The target is a bacterial RNA polymerase sequence, possibly a single domain: MSPDDLRRELERLHAATFGWALSCCRWDRAAAEDVLQASYLKLLDGRARYDGRSSLRTFVFGVVARTARETRRRAALRRWVPLASLLLGPGLADGRPDPAAAVARADATARLVEALRRLPGRQRQILHLVFYEDLTIAEAATVAGVAIGTARTHYERGKAALRKLLEGARE

The starting design is a 77-residue helical minibinder: MTAAELLAAVRESFEQSDGSPESAARNLYLAIKAFFQYAHEGGSFSPEDLRELRELAIRALDDFDRTQRELRRRRGR

Structure prediction before any mutation:
């Protein structure tokens, strides 16, 4: 696949890929934007090479999921972003939480978005991939980097957990 | 599709439901898709629409589980 073909495909996939990054980052938009830009750099620099064993969408989503896990580890250590920061602009230094937003989240009443955010990460990921992206459980397993039996367990437990959270999300 | 368009689709899907496993699956997929879309948009529903989506999603989960149990029973399990 040529670099220009890859750019066009990434543009085509961007909305879905951003939604996936949001879900991976629990709808922290600054974190999701960081993950997405790091993922695109890996793809365009050839550090993540599409091999045709899965659809391009499945492959790209896998890169995003792995990058999100990496970013969480690096947030526990000081982040270092010299070139990407210069190319992408100065406003993404570390995505520190707004203290007012943090307090508001702690006081949040039960809401639909909060139900999805409270799901265990793997369960939320599998539900997103199956229900929102219309992937099979096998494809979702590939994206998440888990065995298909593990993905099926996350799917069933995710539905049960979502059911409970929706019941508890009363005003 | 926007979250509002998906909620409308959930309503229509429930109105056209025939109690089959296929209609239960469709209802569930649409309801959960609407939840994820609402989250992606940053939450713009009225309180009434939000309560409706929550109730429809709970019903969709229940209907799906019920129809899957019925299918397993009819297949001699």
């Amino acid at each position: 696949m040529s670099p220009d073909d890859l750019r066009r495909e990434l543009e085509r996939l961007h909305a879905a890929t951003f939604g996936w990054a949001l879900s991976c980052c629990r709808w922290d938009r600054a974190a999701a934007e960081d993950v997405l830009q790091a993922s695109y750099l890996k793809l365009l620099d050839g550090r993540a090479r599409y091999d045709g064993r899965s659809s391009l969408r499945t492959f790209v989503f896998g890169v995003v999921a792995r990058t999100a896990r990496e970013t969480r580890r690096r947030a526990a250590l000081r982040r270092w972003v010299p070139l990407a920061s210069l190319l992408l602009g100065p406003g993404l230094a570390d995505g520190r939480p707004d203290p007012a937003a943090a307090v508001a989240r702690a006081d949040a009443t039960a809401r639909l978005v909060e139900a999805l955010r409270r799901l265990p990460g793997r369960q939320r990921q599998i539900l997103h991939l199956v229900f929102y992206e219309d992937l099979t459980i096998a494809e979702a397993a590939t994206v998440a980097g888990v065995a298909i039996g593990t993905a099926r367990t996350h799917y069933e437990r995710g539905k049960a957990a979502l059911r409970k959270l929706l019941e508890g999300a009363r005003e | 599709m926007t979250a509002a368009e998906l909620l409308a689709a959930v309503r229509e899907s429930f109105e056209q439901s025939d109690g089959s496993p296929e209609s239960a699956a469709r209802n569930l997929y649409l309801a959960i898709k609407a939840f994820f879309q609402y989250a992606h948009e940053g939450g713009s529903f009225s309180p009434e629409d939000l309560r409706e989506l929550r109730e429809l999603a709970i019903r969709a989960l229940d209907d799906f589980d019920r129809t899957q149990r019925e299918l397993r029973r009819r297949r001699g399990r």

The site is mostly helical. The binder's second helix lies against a hydrophobic surface that includes target Trp27, Leu116, Leu127, Phe131 and Tyr132, with target Asp134 offering a negative charge nearby. The binder's third helix meets target Leu112 and Leu166 and the charged residues Lys159, Arg163 and Glu167. All structures and binding changes described here come from computational prediction, not from laboratory measurement.

The first variant carries Y38N, in the second helix, and the predicted effect on affinity is beneficial. Binder Tyr38 rests against target Val113, whereas the smaller Asn38 only grazes target Thr109 and Leu112. Elsewhere, binder Arg54 gains contact with target Arg170, and binder Arg51 loses its salt bridge to target Glu171. Removing the bulky ring may let the helices settle differently, though the contacts give no clear reason for the gain. This variant becomes the parent sequence, the best design so far and the basis for further replacements.

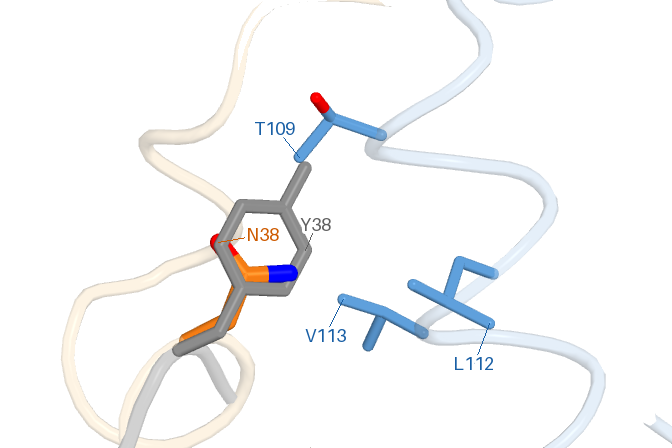
Y38N beside target Thr109, Leu112 and Val113, with the old side chain in gray, the new one in orange and target residues in blue. Only one of the repeated predictions is pictured each time, with dashes for its possible hydrogen bonds; the discussion ignores those that don't recur across predictions.

Predicted affinity after F64V, in the third helix, stands far below that of the parent sequence. Binder Phe64 only brushes target Tyr155 and Lys159, and Val64 makes no consistent contact. Binder Tyr29 also shifts from target Val130 to Asp134, and binder Phe36 loses target Arg124. The direct contacts hardly explain so large a loss; one possibility is that valine, branched close to the backbone, suits the helix poorly. Phe64 stays.

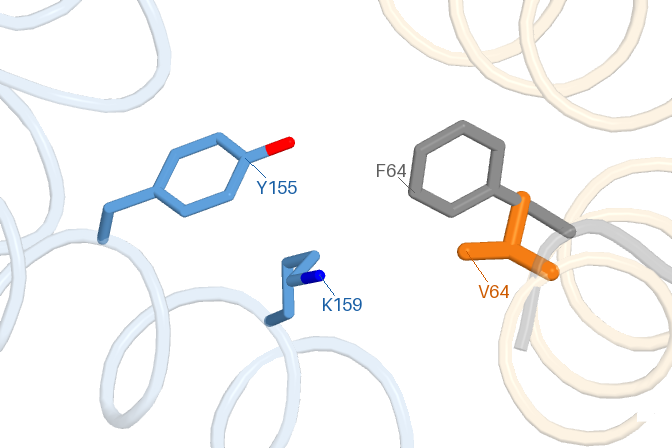
F64V with target Tyr155 and Lys159.

The F36L variant's modelled binding underperforms the parent sequence by a wide margin. Binder Phe36, in the second helix, sits among target Trp27, Arg124, Leu127, His128 and Tyr132. With leucine there, the binder cannot be placed reliably on the target. Leucine is still hydrophobic, so this aromatic-rich pocket probably needs the size and flat face of the phenyl ring as well. The replacement is dropped.

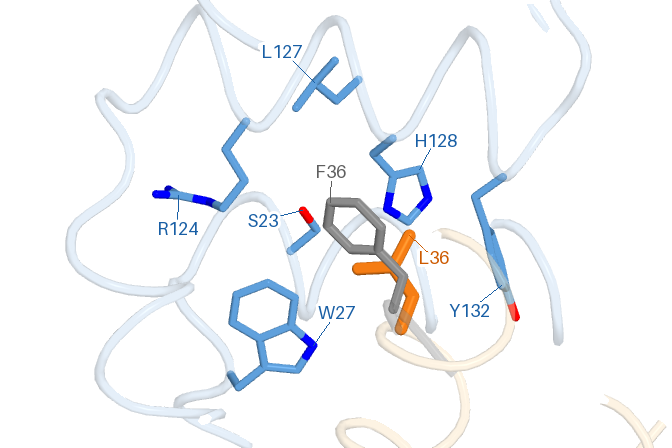
F36L overlaid on the parent's pose, among target Trp27, Arg124, Leu127, His128 and Tyr132.

For F45Q, in the loop between the second and third helices, the expected effect on affinity is beneficial. A backbone hydrogen bond links binder Phe45 to target Thr109, while Gln45 has only a glancing contact with target Arg105. The gains appear elsewhere: binder Lys33 hydrogen-bonds to the backbone of target Phe131, binder Asn38 settles against target Leu112, and binder Glu55 forms a salt bridge with target Arg170. The benefit may therefore come from a small adjustment of the whole interface. F45Q joins Y38N in the parent sequence.

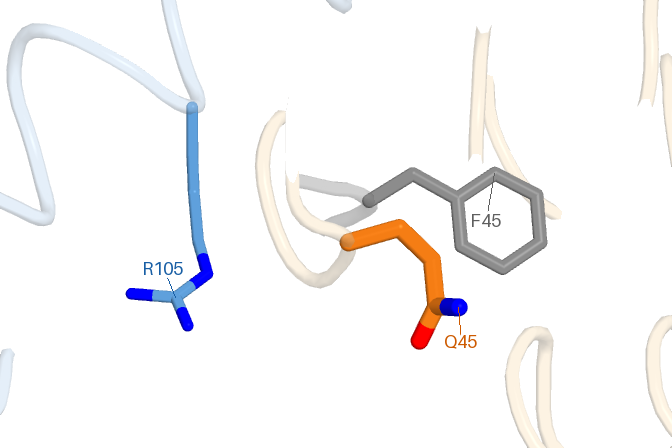
F45Q near target Arg105, with the earlier binder overlaid on the variant's pose.

Computed affinity after L50T, in the third helix, falls far below that of the parent sequence. Binder Leu50 lies against target Ala108 and Thr109, while Thr50 meets target Thr109 and Leu112. The hydrogen bond from binder Lys33 to the backbone of target Phe131 disappears. Threonine still reaches the target, but a shorter, more polar side chain probably covers this patch less well. Leu50 is retained.

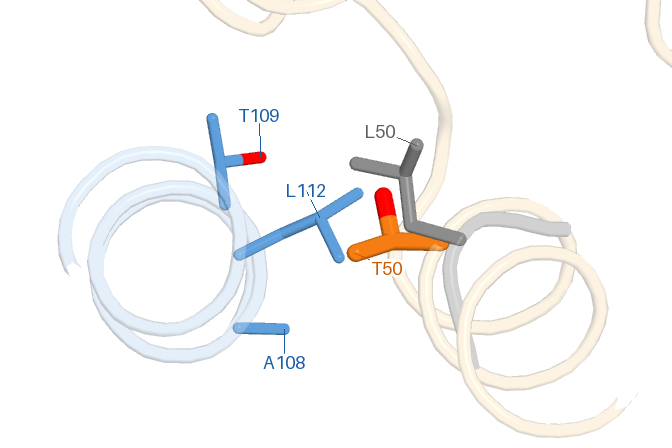
L50T with target Ala108, Thr109 and Leu112.

The K33M variant is predicted to bind far more weakly than the parent sequence. Binder Lys33, in the second helix, lies along target Tyr132, hydrogen-bonds to the backbone of target Phe131 and Tyr132, and forms a salt bridge with target Asp134. The methionine variant yields no dependable binding arrangement. Methionine has a similar length but neither the charge nor the hydrogen-bond donors, which suggests that the lysine's amino group is what matters. Lys33 stays.

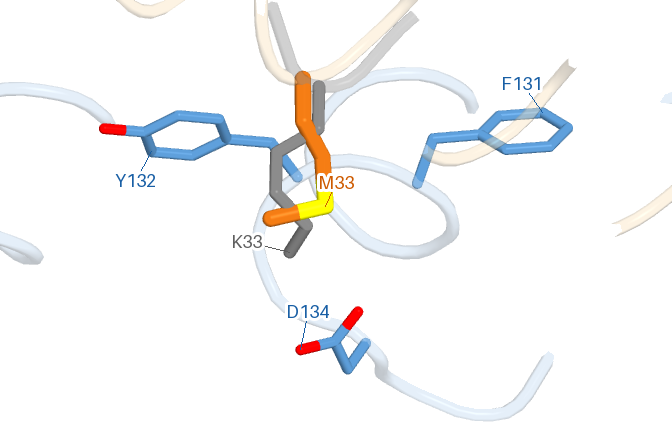
K33M overlaid on the parent's pose, beside target Phe131, Tyr132 and Asp134.

The next variant combines F36T and F64D, and the predicted effect on affinity is strongly detrimental. In the parent, binder Phe36 fills its pocket, now also touching target Leu116, and binder Phe64 skims target Tyr155 and Lys159. No trustworthy complex emerges for the variant. Threonine probably underfills the pocket, but both positions have already proved sensitive, so the loss cannot be assigned to one. Neither replacement is kept.

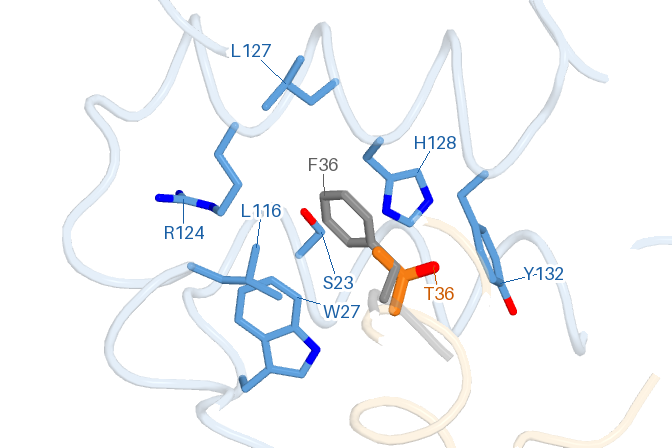
F36T overlaid on the parent's pose, among target Trp27, Leu116, Leu127, His128 and Tyr132.

F36L returns, this time on the parent sequence containing Gln45, and predicted affinity stands far below that of the parent. Where binder Phe36 sits between target Trp27, Leu116, Tyr132 and their neighbours, leucine again leaves the binder without a reliable placement. The preference for the ring thus holds on both backgrounds, and the parent is unchanged.

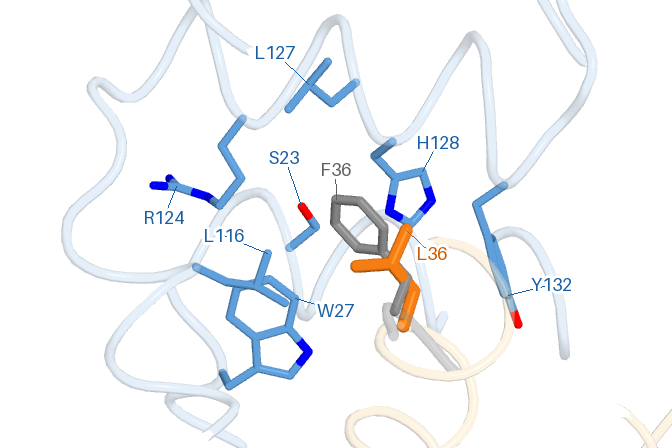
F36L overlaid on the parent's pose, with target Trp27, Leu116, Arg124, His128 and Tyr132.

With N38H and L50N together, modelled binding underperforms the parent sequence. Binder His38 touches target Leu112, as Asn38 does. Binder Asn50 gives up the leucine's contact with target Ala108, lies against target Thr109 and Leu112, and hydrogen-bonds to the Thr109 backbone. As with L50T, binder Lys33 loses its bond to target Phe131. The resemblance fits a preference for a nonpolar residue at position 50, although His38 may contribute to the loss. Both replacements are dropped.

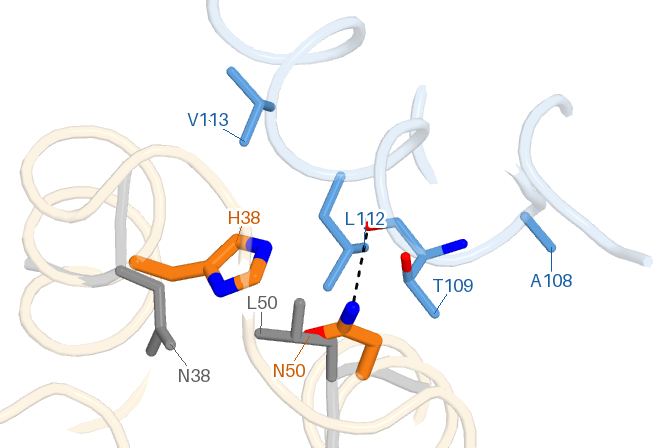
N38H and L50N with target Ala108, Thr109, Leu112 and Val113.

For D62E, in the third helix, the computed effect on affinity is strongly detrimental. Binder Asp62 rests against target Arg163 and forms a salt bridge with it, while the glutamate variant has no well-defined position on the target. The replacement keeps the charge and adds only a methylene group, and the contacts do not explain why it costs so much. The parent keeps Asp62.

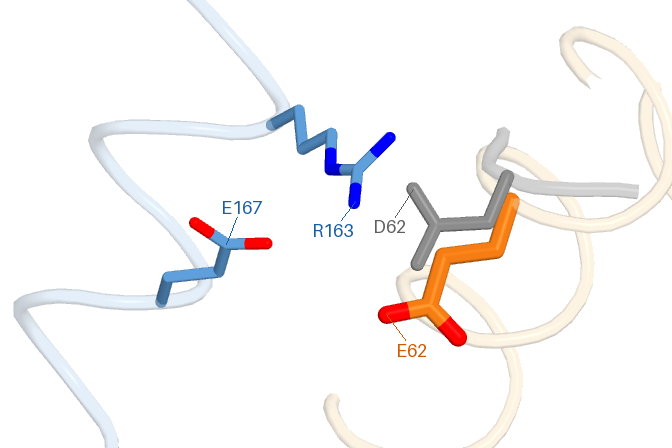
D62E with target Arg163 and Glu167.

Predicted affinity after F35L and D62K stands far above that of the parent sequence. In the second helix, binder Leu35 keeps the phenylalanine's contacts with target Leu112 and Leu166 but releases Leu116. Binder Lys62 still lies against target Arg163, with like charges now close together in place of a salt bridge. New contacts form between binder Ala39 and target Val113, binder Arg54 and target Leu112, and binder Ile58 and target Glu167. A smaller residue at position 35 may let the helices seat more closely and outweigh the repulsion, but neither replacement is tested alone. Both enter the parent sequence.

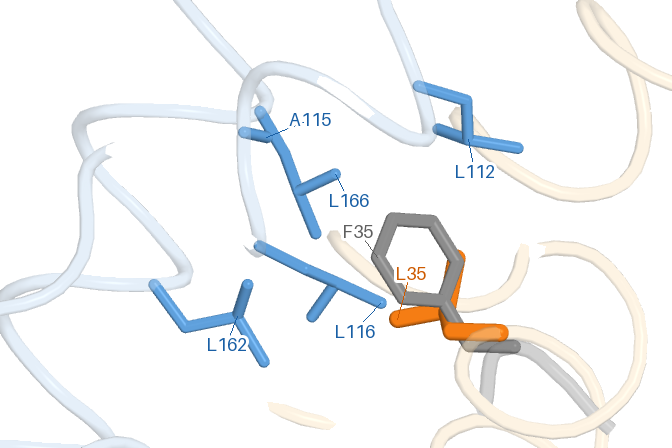
F35L with target Leu112, Ala115, Leu116, Leu162 and Leu166.

The variant with K62D and F64R roughly parallels the parent sequence in predicted binding. Binder Asp62 restores the salt bridge to target Arg163, while binder Arg64 loses the phenylalanine's light contact with target Tyr155 and Lys159. Unless the two effects cancel, the charge at position 62 matters little here, which would point to Leu35 as the source of the preceding gain. Position 64 apparently need not be aromatic either, and arginine's greater tendency to form helices may explain why it fares differently from valine. The parent is unchanged.

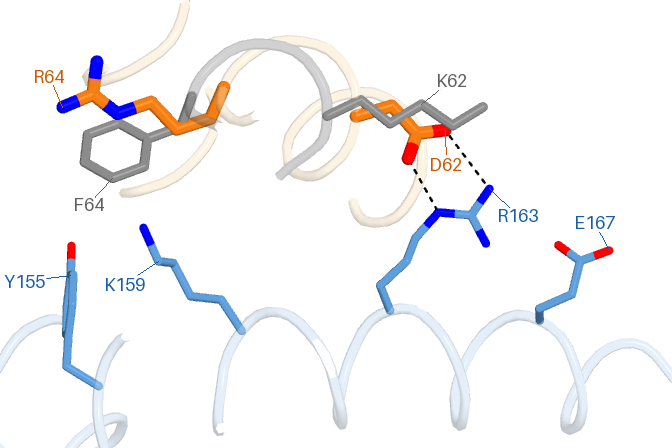
K62D and F64R with target Tyr155, Lys159, Arg163 and Glu167.

For I58V, in the third helix, essentially no effect on affinity is expected. Binder Val58 touches target Leu166 and Glu167 just as Ile58 does, and binder Pro47 gains contact with target Arg105. The isoleucine's extra carbon seems dispensable when the same surface remains covered. Ile58 stays in the parent.

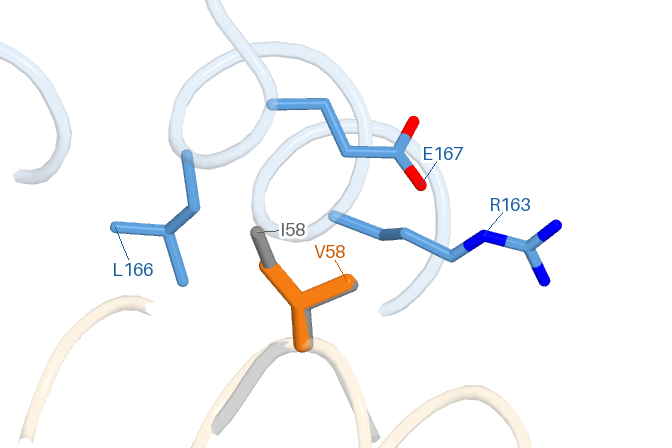
I58V with target Arg163, Leu166 and Glu167.

Modelled affinity after Y29I and F36Q, both in the second helix, stands far below that of the parent sequence. In the parent, binder Tyr29 covers target Val130 and Phe131, and binder Phe36 occupies its pocket. Without these rings, no convincing complex is found. A polar glutamine in the pocket could account for the loss, given the other results at position 36, so the effect of Y29I remains unknown. Neither is carried forward.

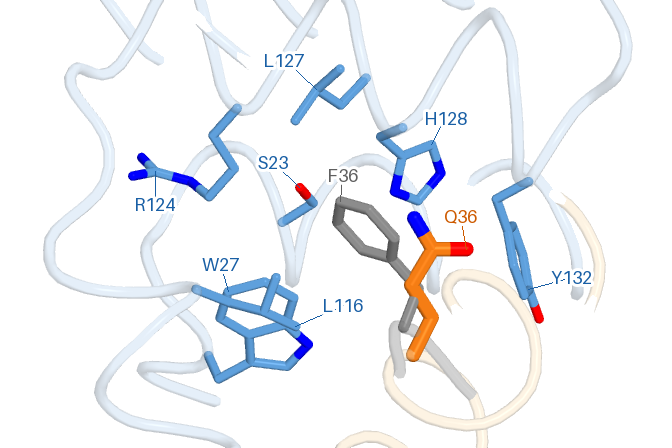
F36Q overlaid on the parent's pose, among target Trp27, Leu116, Leu127, His128 and Tyr132.

The G43N variant's predicted binding is about level with the parent sequence. Binder Gly43, in the loop, makes only a faint contact with target Thr109, and Asn43 has no lasting contact at all. The rest of the interface is undisturbed, as fits a peripheral position. The parent keeps Gly43.

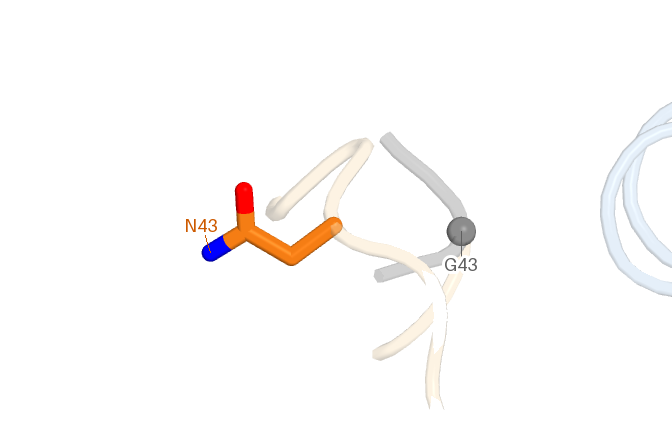
G43N with the earlier binder overlaid on the variant's pose and no target residue near enough to draw.

For H40Y, in the second helix, the predicted effect on affinity is detrimental. Binder His40 touches target Gly19, Trp27 and Tyr132 and hydrogen-bonds to Trp27. Tyr40 instead lies against target Phe18, Gly19 and Leu22, and binder Ala39 loses contact with target Val113. The longer ring appears not to fit the histidine's niche, and its new contacts probably fail to repay the lost hydrogen bond and aromatic packing. His40 stays.

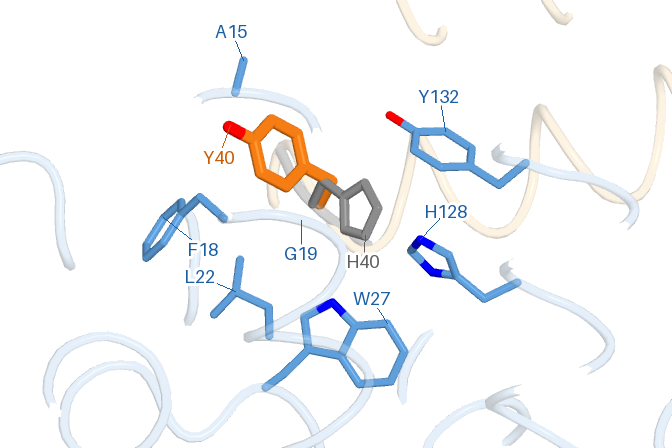
H40Y with target Phe18, Gly19, Leu22, Trp27 and Tyr132.

Computed affinity after F36H and R54L lies far below that of the parent sequence. In the parent, binder Phe36 fills its pocket, while binder Arg54, in the third helix, runs along target Leu112, Leu166 and Arg170 and hydrogen-bonds to the backbone of target Leu166 and Glu167. The variant cannot be positioned with any certainty. Histidine is smaller and more polar than phenylalanine, and a leucine side chain cannot make the arginine's hydrogen bonds, so either replacement or both could be responsible. Neither is kept.

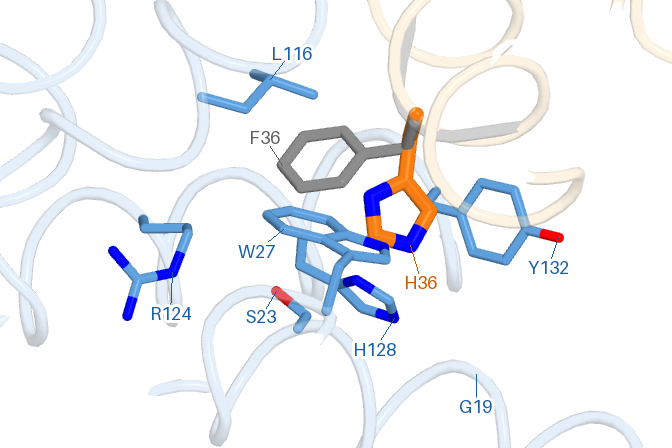
F36H overlaid on the parent's pose, among target Trp27, Leu116, Arg124, His128 and Tyr132.

The best design overall carries F35L, Y38N, F45Q and D62K. Its interface is modelled with confidence, and it is predicted to bind far better than the starting design.

Its sequence is: MTAAELLAAVRESFEQSDGSPESAARNLYLAIKALFQNAHEGGSQSPEDLRELRELAIRALKDFDRTQRELRRRRGR

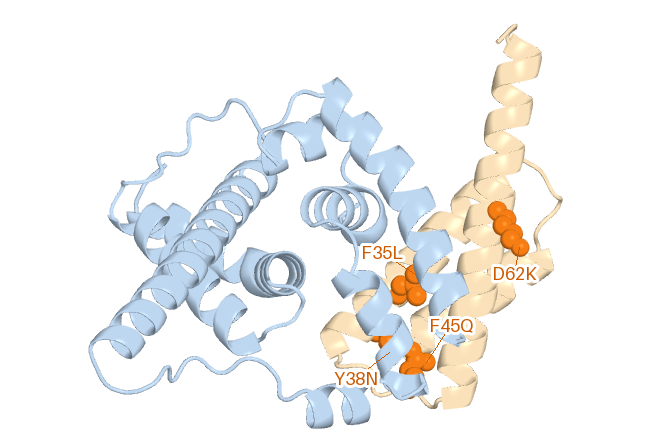
The whole final complex, with the target in pale blue, the binder in pale orange and the side chains that differ from the start as orange spheres.

The predictions favor a binder anchored by its second helix. Binder Phe36 fills the pocket lined by target Trp27, Leu116, Leu127, His128 and Tyr132, and every variant that replaces it fares far worse. Binder Lys33 supplies a positive, hydrogen-bonding tip for target Asp134 and the neighbouring backbone, and binder His40 offers a compact ring that hydrogen-bonds to target Trp27. Binder Leu28, Tyr29 and Ile32 cover target Phe131, though none is tested alone.

Around target Leu112 and Leu166, the predictions favor moderately sized nonpolar side chains on the binder: leucine at position 50, isoleucine or valine at 58, and probably leucine at 35. Binder Arg54 adds hydrogen bonds to the target backbone, although their separate value is unknown. At binder positions 38 and 45, asparagine and glutamine do better than the original aromatic rings. The changes to avoid are smaller or polar residues at 36, loss of the charged tip at 33, tyrosine at 40, short polar residues at 50, glutamate at 62 and valine at 64.